# Side-chain substitutions in a minibinder against an AbiEi family antitoxin

The target was a type IV toxin-antitoxin system AbiEi family antitoxin domain-containing protein from Bacteroidales.

Target sequence: MMLIKKTPSIKSAILRRIEESPEHSIFFINDFVELGSMETVRKVLQQARLLGLVSHVAHGIYVKPMQSRFGEVPPPLEKIAKEIAQRDRVEIMPTGSTAANILGLSTQIPMVVSYLTTGSSRTIKIGKRAIKFRHAAPRNFAYEGTTIPLVVQALKDLETENIGERELSALYQYLSNAQDKDTFLKDILLVPQWIQNLVKPIITNIQNETLATI

Starting binder sequence: SRALRRLRRILREARRRRAAGERSPQAPSLFRETLRYIREALSQSGREAREIVSVGAQAFLDLRKLQ

Predicted complex (target, then binder):
Amino acid sequence: MMLIKKTPSIKSAILRRIEESPEHSIFFINDFVELGSMETVRKVLQQARLLGLVSHVAHGIYVKPMQSRFGEVPPPLEKIAKEIAQRDRVEIMPTGSTAANILGLSTQIPMVVSYLTTGSSRTIKIGKRAIKFRHAAPRNFAYEGTTIPLVVQALKDLETENIGERELSALYQYLSNAQDKDTFLKDILLVPQWIQNLVKPIITNIQNETLATI
Amino acid sequence: SRALRRLRRILREARRRRAAGERSPQAPSLFRETLRYIREALSQSGREAREIVSVGAQAFLDLRKLQ
Repeated sequence: MMLIKKTPSIKSAILRRIEESPEHSIFFINDFVELGSMETVRKVLQQARLLGLVSHVAHGIYVKPMQSRFGEVPPPLEKIAKEIAQRDRVEIMPTGSTAANILGLSTQIPMVVSYLTTGSSRTIKIGKRAIKFRHAAPRNFAYEGTTIPLVVQALKDLETENIGERELSALYQYLSNAQDKDTFLKDILLVPQWIQNLVKPIITNIQNETLATI
Repeated sequence: SRALRRLRRILREARRRRAAGERSPQAPSLFRETLRYIREALSQSGREAREIVSVGAQAFLDLRKLQ
């Protein structure tokens, strides 16, 4: 009589991982390579998609759906971009209109979310939208914090002729609310001179205002 | 420079009014003037342009608190 432990099938192991994951979890085919061949994993994920357990968002990328009373809620592209970067073991930061939107210089949600990356340049289409990665030199990732490099990318997207009261107020508020202010004085030394000229007085003002609250 | 002298005057008056707890009905027009100096200097290089942007940013921040 053979009393041997029951080994779960590849299909059941994949489906269990999907079931145990929170809504909006991102699944890559590569997440399951320890369980079976890529062909087998792809077939199981296709079956899970047909059953409504996952939604297909791009080649090799699936999401655990989040439902609302108005239908399925798609995951933020920013979440997908960060998880792609983590899978590929690269660093990213927002750039272009994406950076400007995060800073509060624009209220429009971009159809294309754009990042600088230490990895290869590429575009990943997700329905009518896209994630765009643009390779950038390592010095762009030499900052200690995340706020100053975001400010640099947002200001580079803005023409100097378009810097007005609203833009400066948005910049001030973003810097005032930042969680990484301890990095500002080192990071500001790495930015283009014209950005340093504008931003350094603002950082100094924020620090002086903090001290004056005693 | 004329721009620096004007910006320093704007900054001193804004700081004086802040310290006195006063408001300034001229703050909107002074914002626009200050921003004009900042924008013009941002396209320039050199020590004076750098100082105009610095003093201008400080004036902007103080004027904002007078509205």

All structures and binding effects described here were computed, and would need experiments to confirm them.

## Binder helix 1 and target E209

R18G, in binder helix 1, was predicted to be harmless, with no real gain either. R18 had formed a salt bridge with target E209, whereas glycine made no lasting contact. The bridge appeared dispensable, perhaps because binder K65 also paired with E209. The starting design remained the baseline, the best design so far against which each variant was judged.

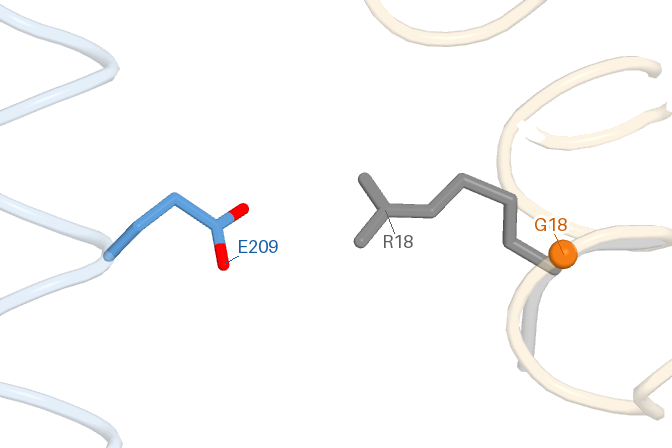
R18G beside target E209, with the old side chain gray, the new one orange and target residues blue. Dashes in these pictures mark polar contacts in a single prediction; the text goes by what most predictions agree on, which may be fewer bonds.

## The contact face of binder helices 2 and 3

L42I+F60N was predicted to destabilize the complex severely and was dropped. Binder L42, in helix 2, had rested against target T160, I163 and W194, and F60, in helix 3, against target L168. The variant could not be placed reliably on the target. Trading an aromatic ring for a polar amide beside leucine was a plausible cause, but the two substitutions were not separated.

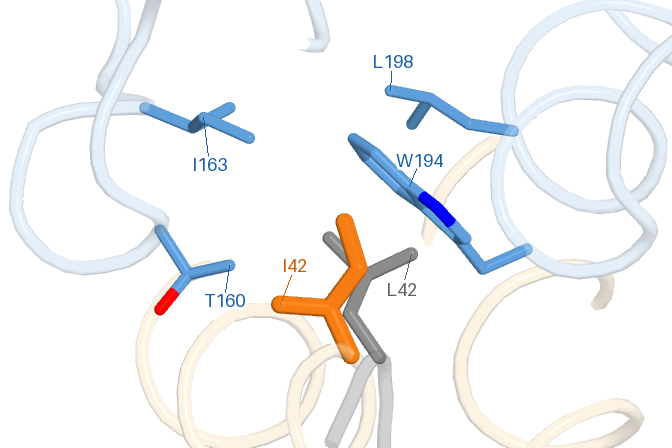
L42I with target T160, I163, W194 and L198.

L35R, in helix 2, was predicted to be very harmful and was not kept. The leucine had lain against target G164, E165 and L168; with arginine, no dependable binding geometry emerged. A nearby glutamate does not guarantee a salt bridge, and there may have been too little room for a long, charged side chain.

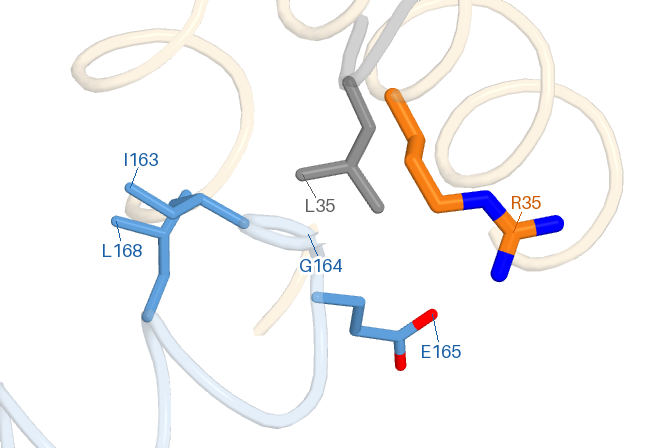
L35R with target I163, G164, E165 and L168.

For A57R, in helix 3, the prediction was strong destabilization, so alanine stayed. Its methyl group had sat against target P201, while the arginine variant had no well-defined position on the target. Alanine often fits where helices approach closely, and arginine probably could not.

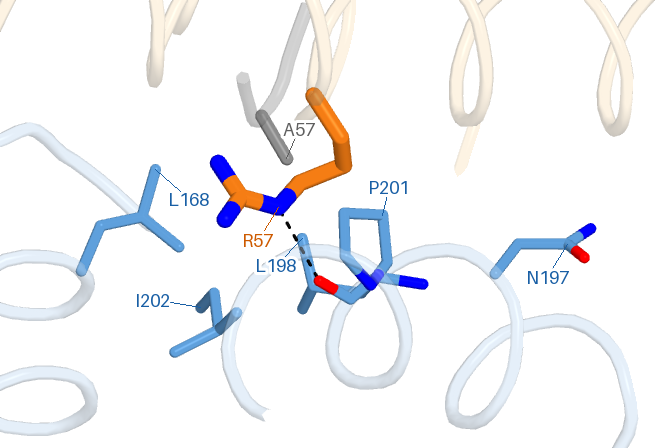
A57R with target P201 and nearby L168, N197, L198 and I202.

L35A was predicted to stabilize the complex and became the baseline. Alanine kept the contacts with target G164 and E165 but gave up L168. Because glycine has no side chain, a small residue opposite G164 may have let helix 2 settle more comfortably against the target backbone, outweighing the lost hydrophobic contact.

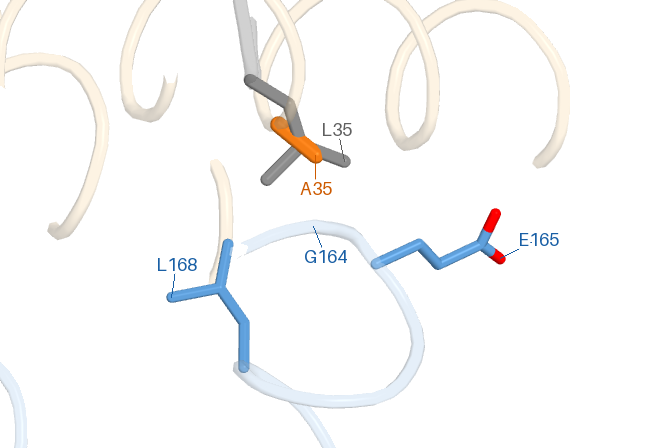
L35A with target G164, E165 and L168.

I38M+V53R was predicted to be highly harmful and was discarded. Binder I38, in helix 2, had only grazed target L168 and L198, while V53, in helix 3, had nestled against target N197 and L198. The variant's binding mode was uncertain. Forcing a large, charged group into the valine's place seemed the likelier problem, although methionine could have contributed.

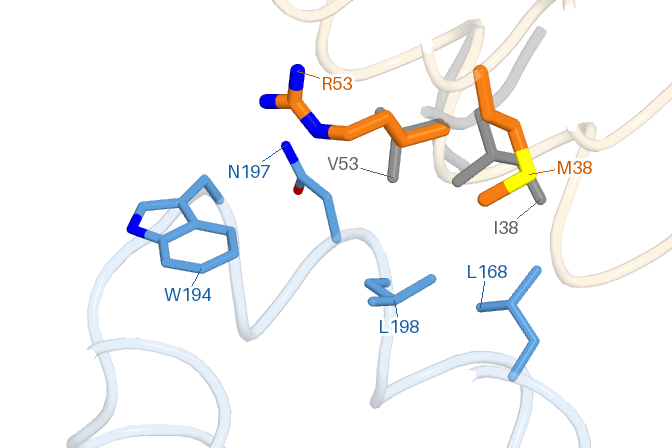
I38M+V53R, overlaid on the baseline's pose, with target L168, W194, N197 and L198.

## The target's E161 loop and adjoining helix

S43K, in helix 2, was predicted to be helpful and joined L35A in the baseline. Serine had only brushed target T160, whereas lysine reached target E161, where its length and positive charge plausibly suited the acidic loop. Elsewhere, binder L42, F60 and R64 gained contacts with target L198, E165 and S169, respectively, while binder R39 and L42 stopped packing against target I163. The benefit may therefore have extended beyond the new pair.

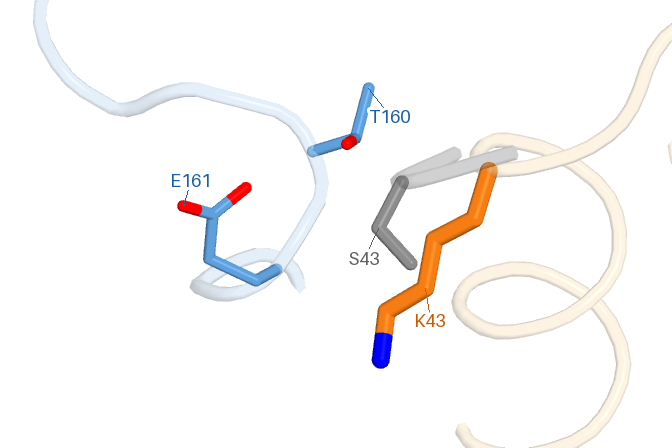
S43K with target T160 and E161.

A35V+R64A was predicted to destabilize the complex greatly, leaving the baseline unchanged. Valine kept the contact with target G164 but lost E165. In helix 3, R64 had hydrogen-bonded to target S169 and Q173 and leaned on S169 and Y172; alanine maintained none of this. Binder L42 also lost target L198. Either crowding by the branched valine or the uncovered tyrosine and lost hydrogen bonds could have explained the result.

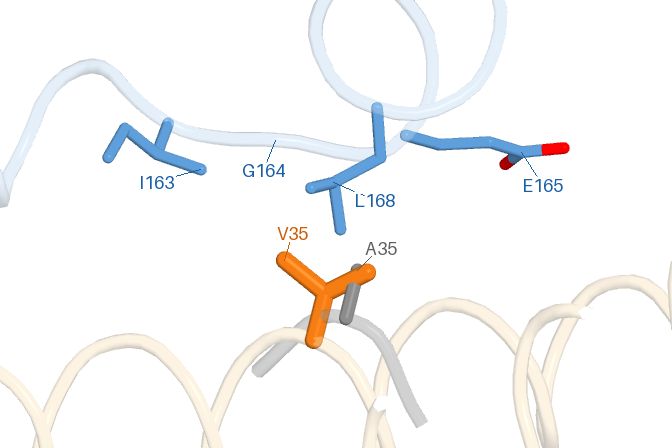
A35V with target I163, G164, E165 and L168.

A35R was predicted to be very harmful and was rejected. Alanine's fit against target G164 and E165 gave way to a complex that could not be modelled with confidence. Arginine had now fared badly in place of both leucine and alanine, supporting the inference that space here was tight.

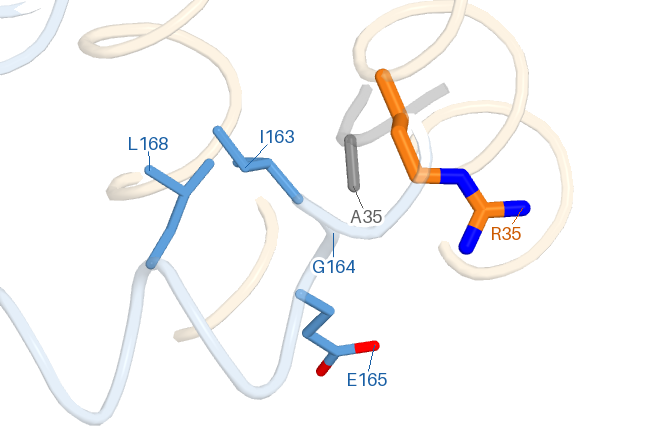
A35R with target I163, G164, E165 and L168.

## Along the target helix from Q193 to E209

R18H was predicted to be neutral and was not carried forward. In this baseline, R18 made only marginal contact with target E209, and histidine made no persistent contact. Binder F60 exchanged target E165 for S169, and binder R64 lost its hold on S169, with little net effect. As with glycine, position 18 seemed to matter little.

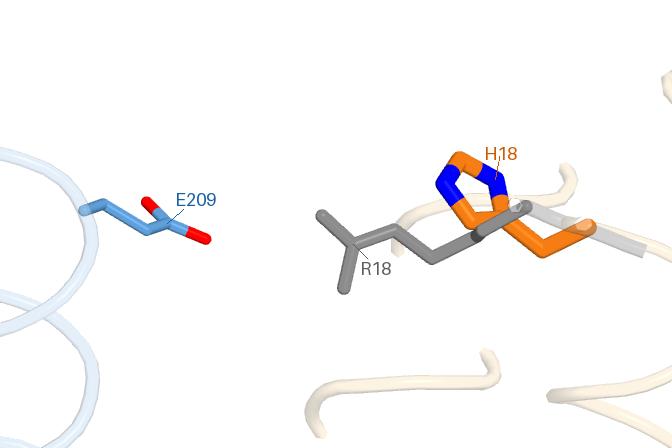
R18H beside target E209.

R50E+V53T, both in helix 3, was predicted to destabilize the complex and was set aside. Both positions kept their target partners, N197 for residue 50 and N197 and L198 for residue 53. Binder L42 traded target L198 for W194, and binder R64 lost its hydrogen bond to target Q173. The contacts offered no clear explanation; the charge reversal or a polar hydroxyl beside L198 might have been responsible.

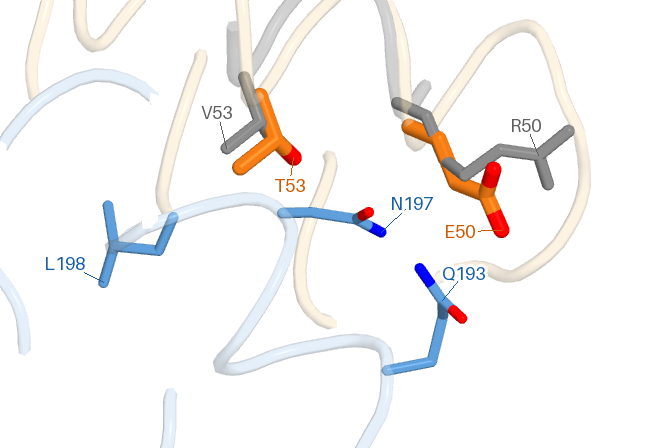
R50E+V53T with target Q193, N197 and L198.

## Toward the ends of binder helix 2

F31L was predicted to be helpful and entered the baseline. Leucine lay against target E165, as phenylalanine had. Binder L42 regained target I163, while hydrogen bonds from binder R64 to target Q173 and binder K65 to target N205 disappeared. These changes did not readily account for the gain, though a smaller, nonaromatic side chain may have fitted better beside the glutamate.

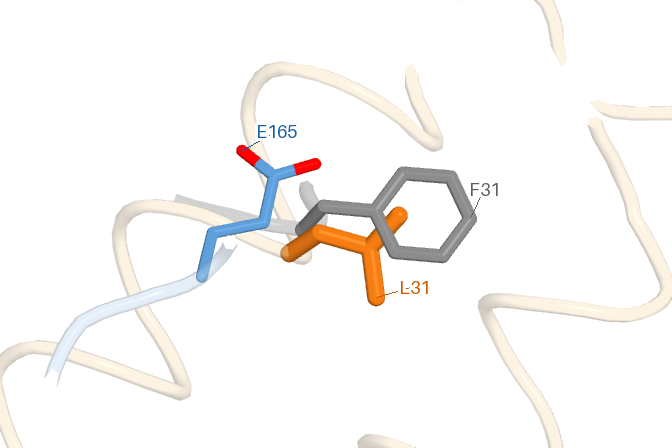
F31L beside target E165.

L42V was predicted to be harmless but no better, so leucine stayed. Valine retained target T160 and W194 and lost I163, while binder K43 shifted from target E161 to T160 and W194. A shorter hydrophobic residue apparently sufficed, which also hinted that F60N had been the larger problem in L42I+F60N.

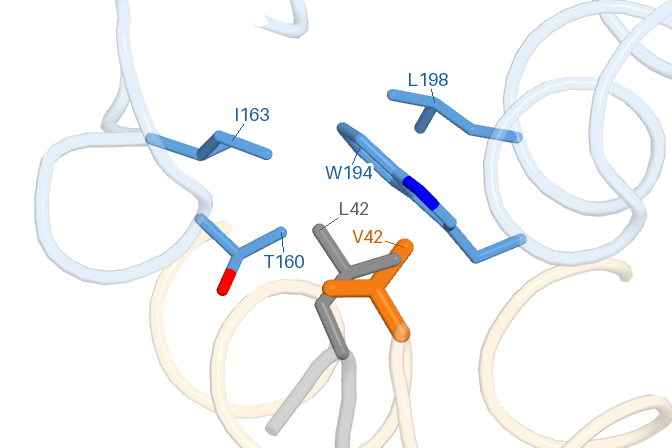
L42V with target T160, I163, W194 and L198.

With L42N+F60M, the complex was predicted to be far less stable, and neither substitution was kept. Binder L42 had contacted target T160, I163 and W194, and F60 had covered target E165 and L168; the variant found no reliable placement. Asparagine may have been too polar for its surroundings, and methionine may have replaced the ring poorly.

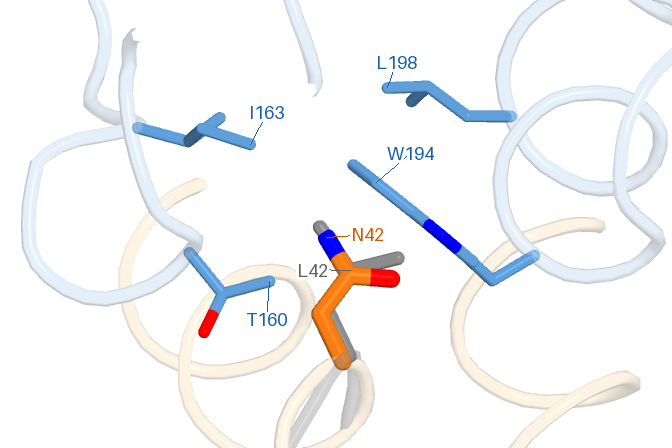
L42N, overlaid on the baseline's pose, with target T160, I163, W194 and L198.

L42S alone was predicted to be very harmful and was dropped. Serine still reached target T160 but lost I163 and W194. Since the tolerated valine had also lost I163, the comparison suggested that nonpolar bulk near W194 was what mattered.

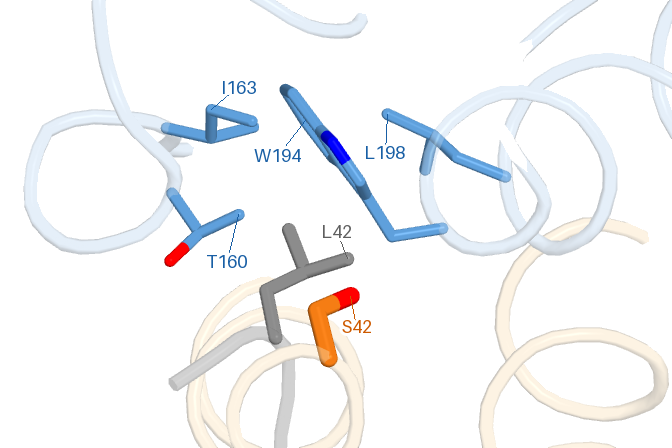
L42S with target T160, I163, W194 and L198.

## Around target E165 and Y172

L31M+R64L was predicted to stabilize the complex and became the baseline. Methionine preserved the contact with target E165. L64 stayed against target Y172 but lacked arginine's hydrogen bond and packing with target S169, and binder K65 recovered its hydrogen bond to target N205. Leucine plausibly suited the tyrosine ring, and flexible methionine the glutamate's hydrocarbon stem, but neither could be credited alone.

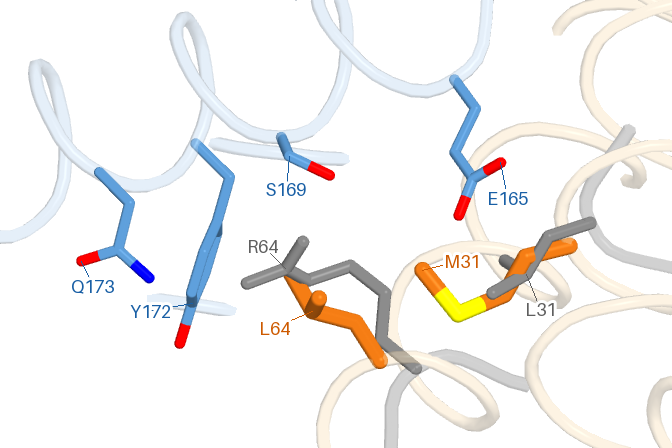
L31M+R64L with target E165, S169, Y172 and Q173.

P28A, in helix 2, was predicted to leave stability about the same and was not adopted. Proline and alanine each only skimmed target E165, consistent with a peripheral position.

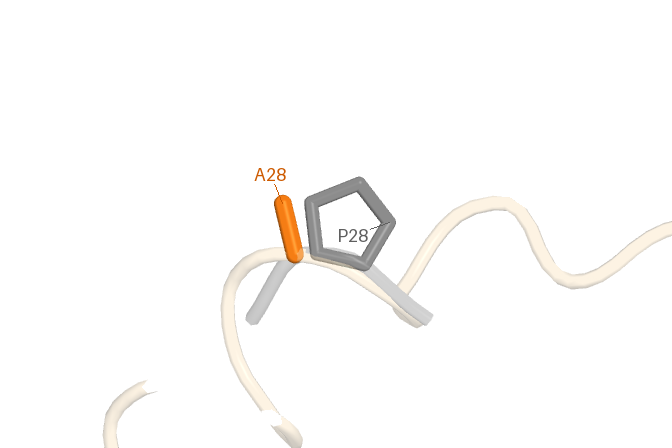
P28A, with no target residue close enough to be drawn.

## The interface as a whole

The best design carried F31M+L35A+S43K+R64L and was predicted to form a far more stable complex than the starting design, with a confidently modelled interface.

Final binder sequence: SRALRRLRRILREARRRRAAGERSPQAPSLMRETARYIREALKQSGREAREIVSVGAQAFLDLLKLQ

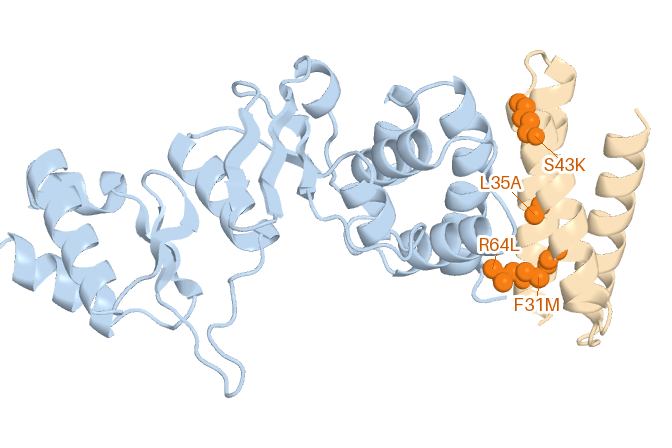
The whole final complex, with the target pale blue, the binder pale orange and side chains that differ from the start as orange spheres.

The predictions favored an interface carried by binder helices 2 and 3. On helix 2, they favored a small alanine at 35 opposite target G164, a hydrophobic leucine or valine at 42, and lysine at 43, which formed a salt bridge with target E161 in the final model. At 31, leucine outperformed phenylalanine, and methionine did well alongside L64.

On helix 3, the favored face was largely nonpolar: V53 against target N197 and L198, A57 against target P201, F60 against target E165 and L168, and L64 against target Y172. The evidence for 53, 60 and 64 came only from paired substitutions. Binder R39, L61 and K65 also made contacts but were never varied, while 18 and 28 tolerated the changes tried.

The predictions argued against arginine at binder positions 35 and 57 and serine at 42, and, less certainly, against polar or charged replacements at 53 and 60.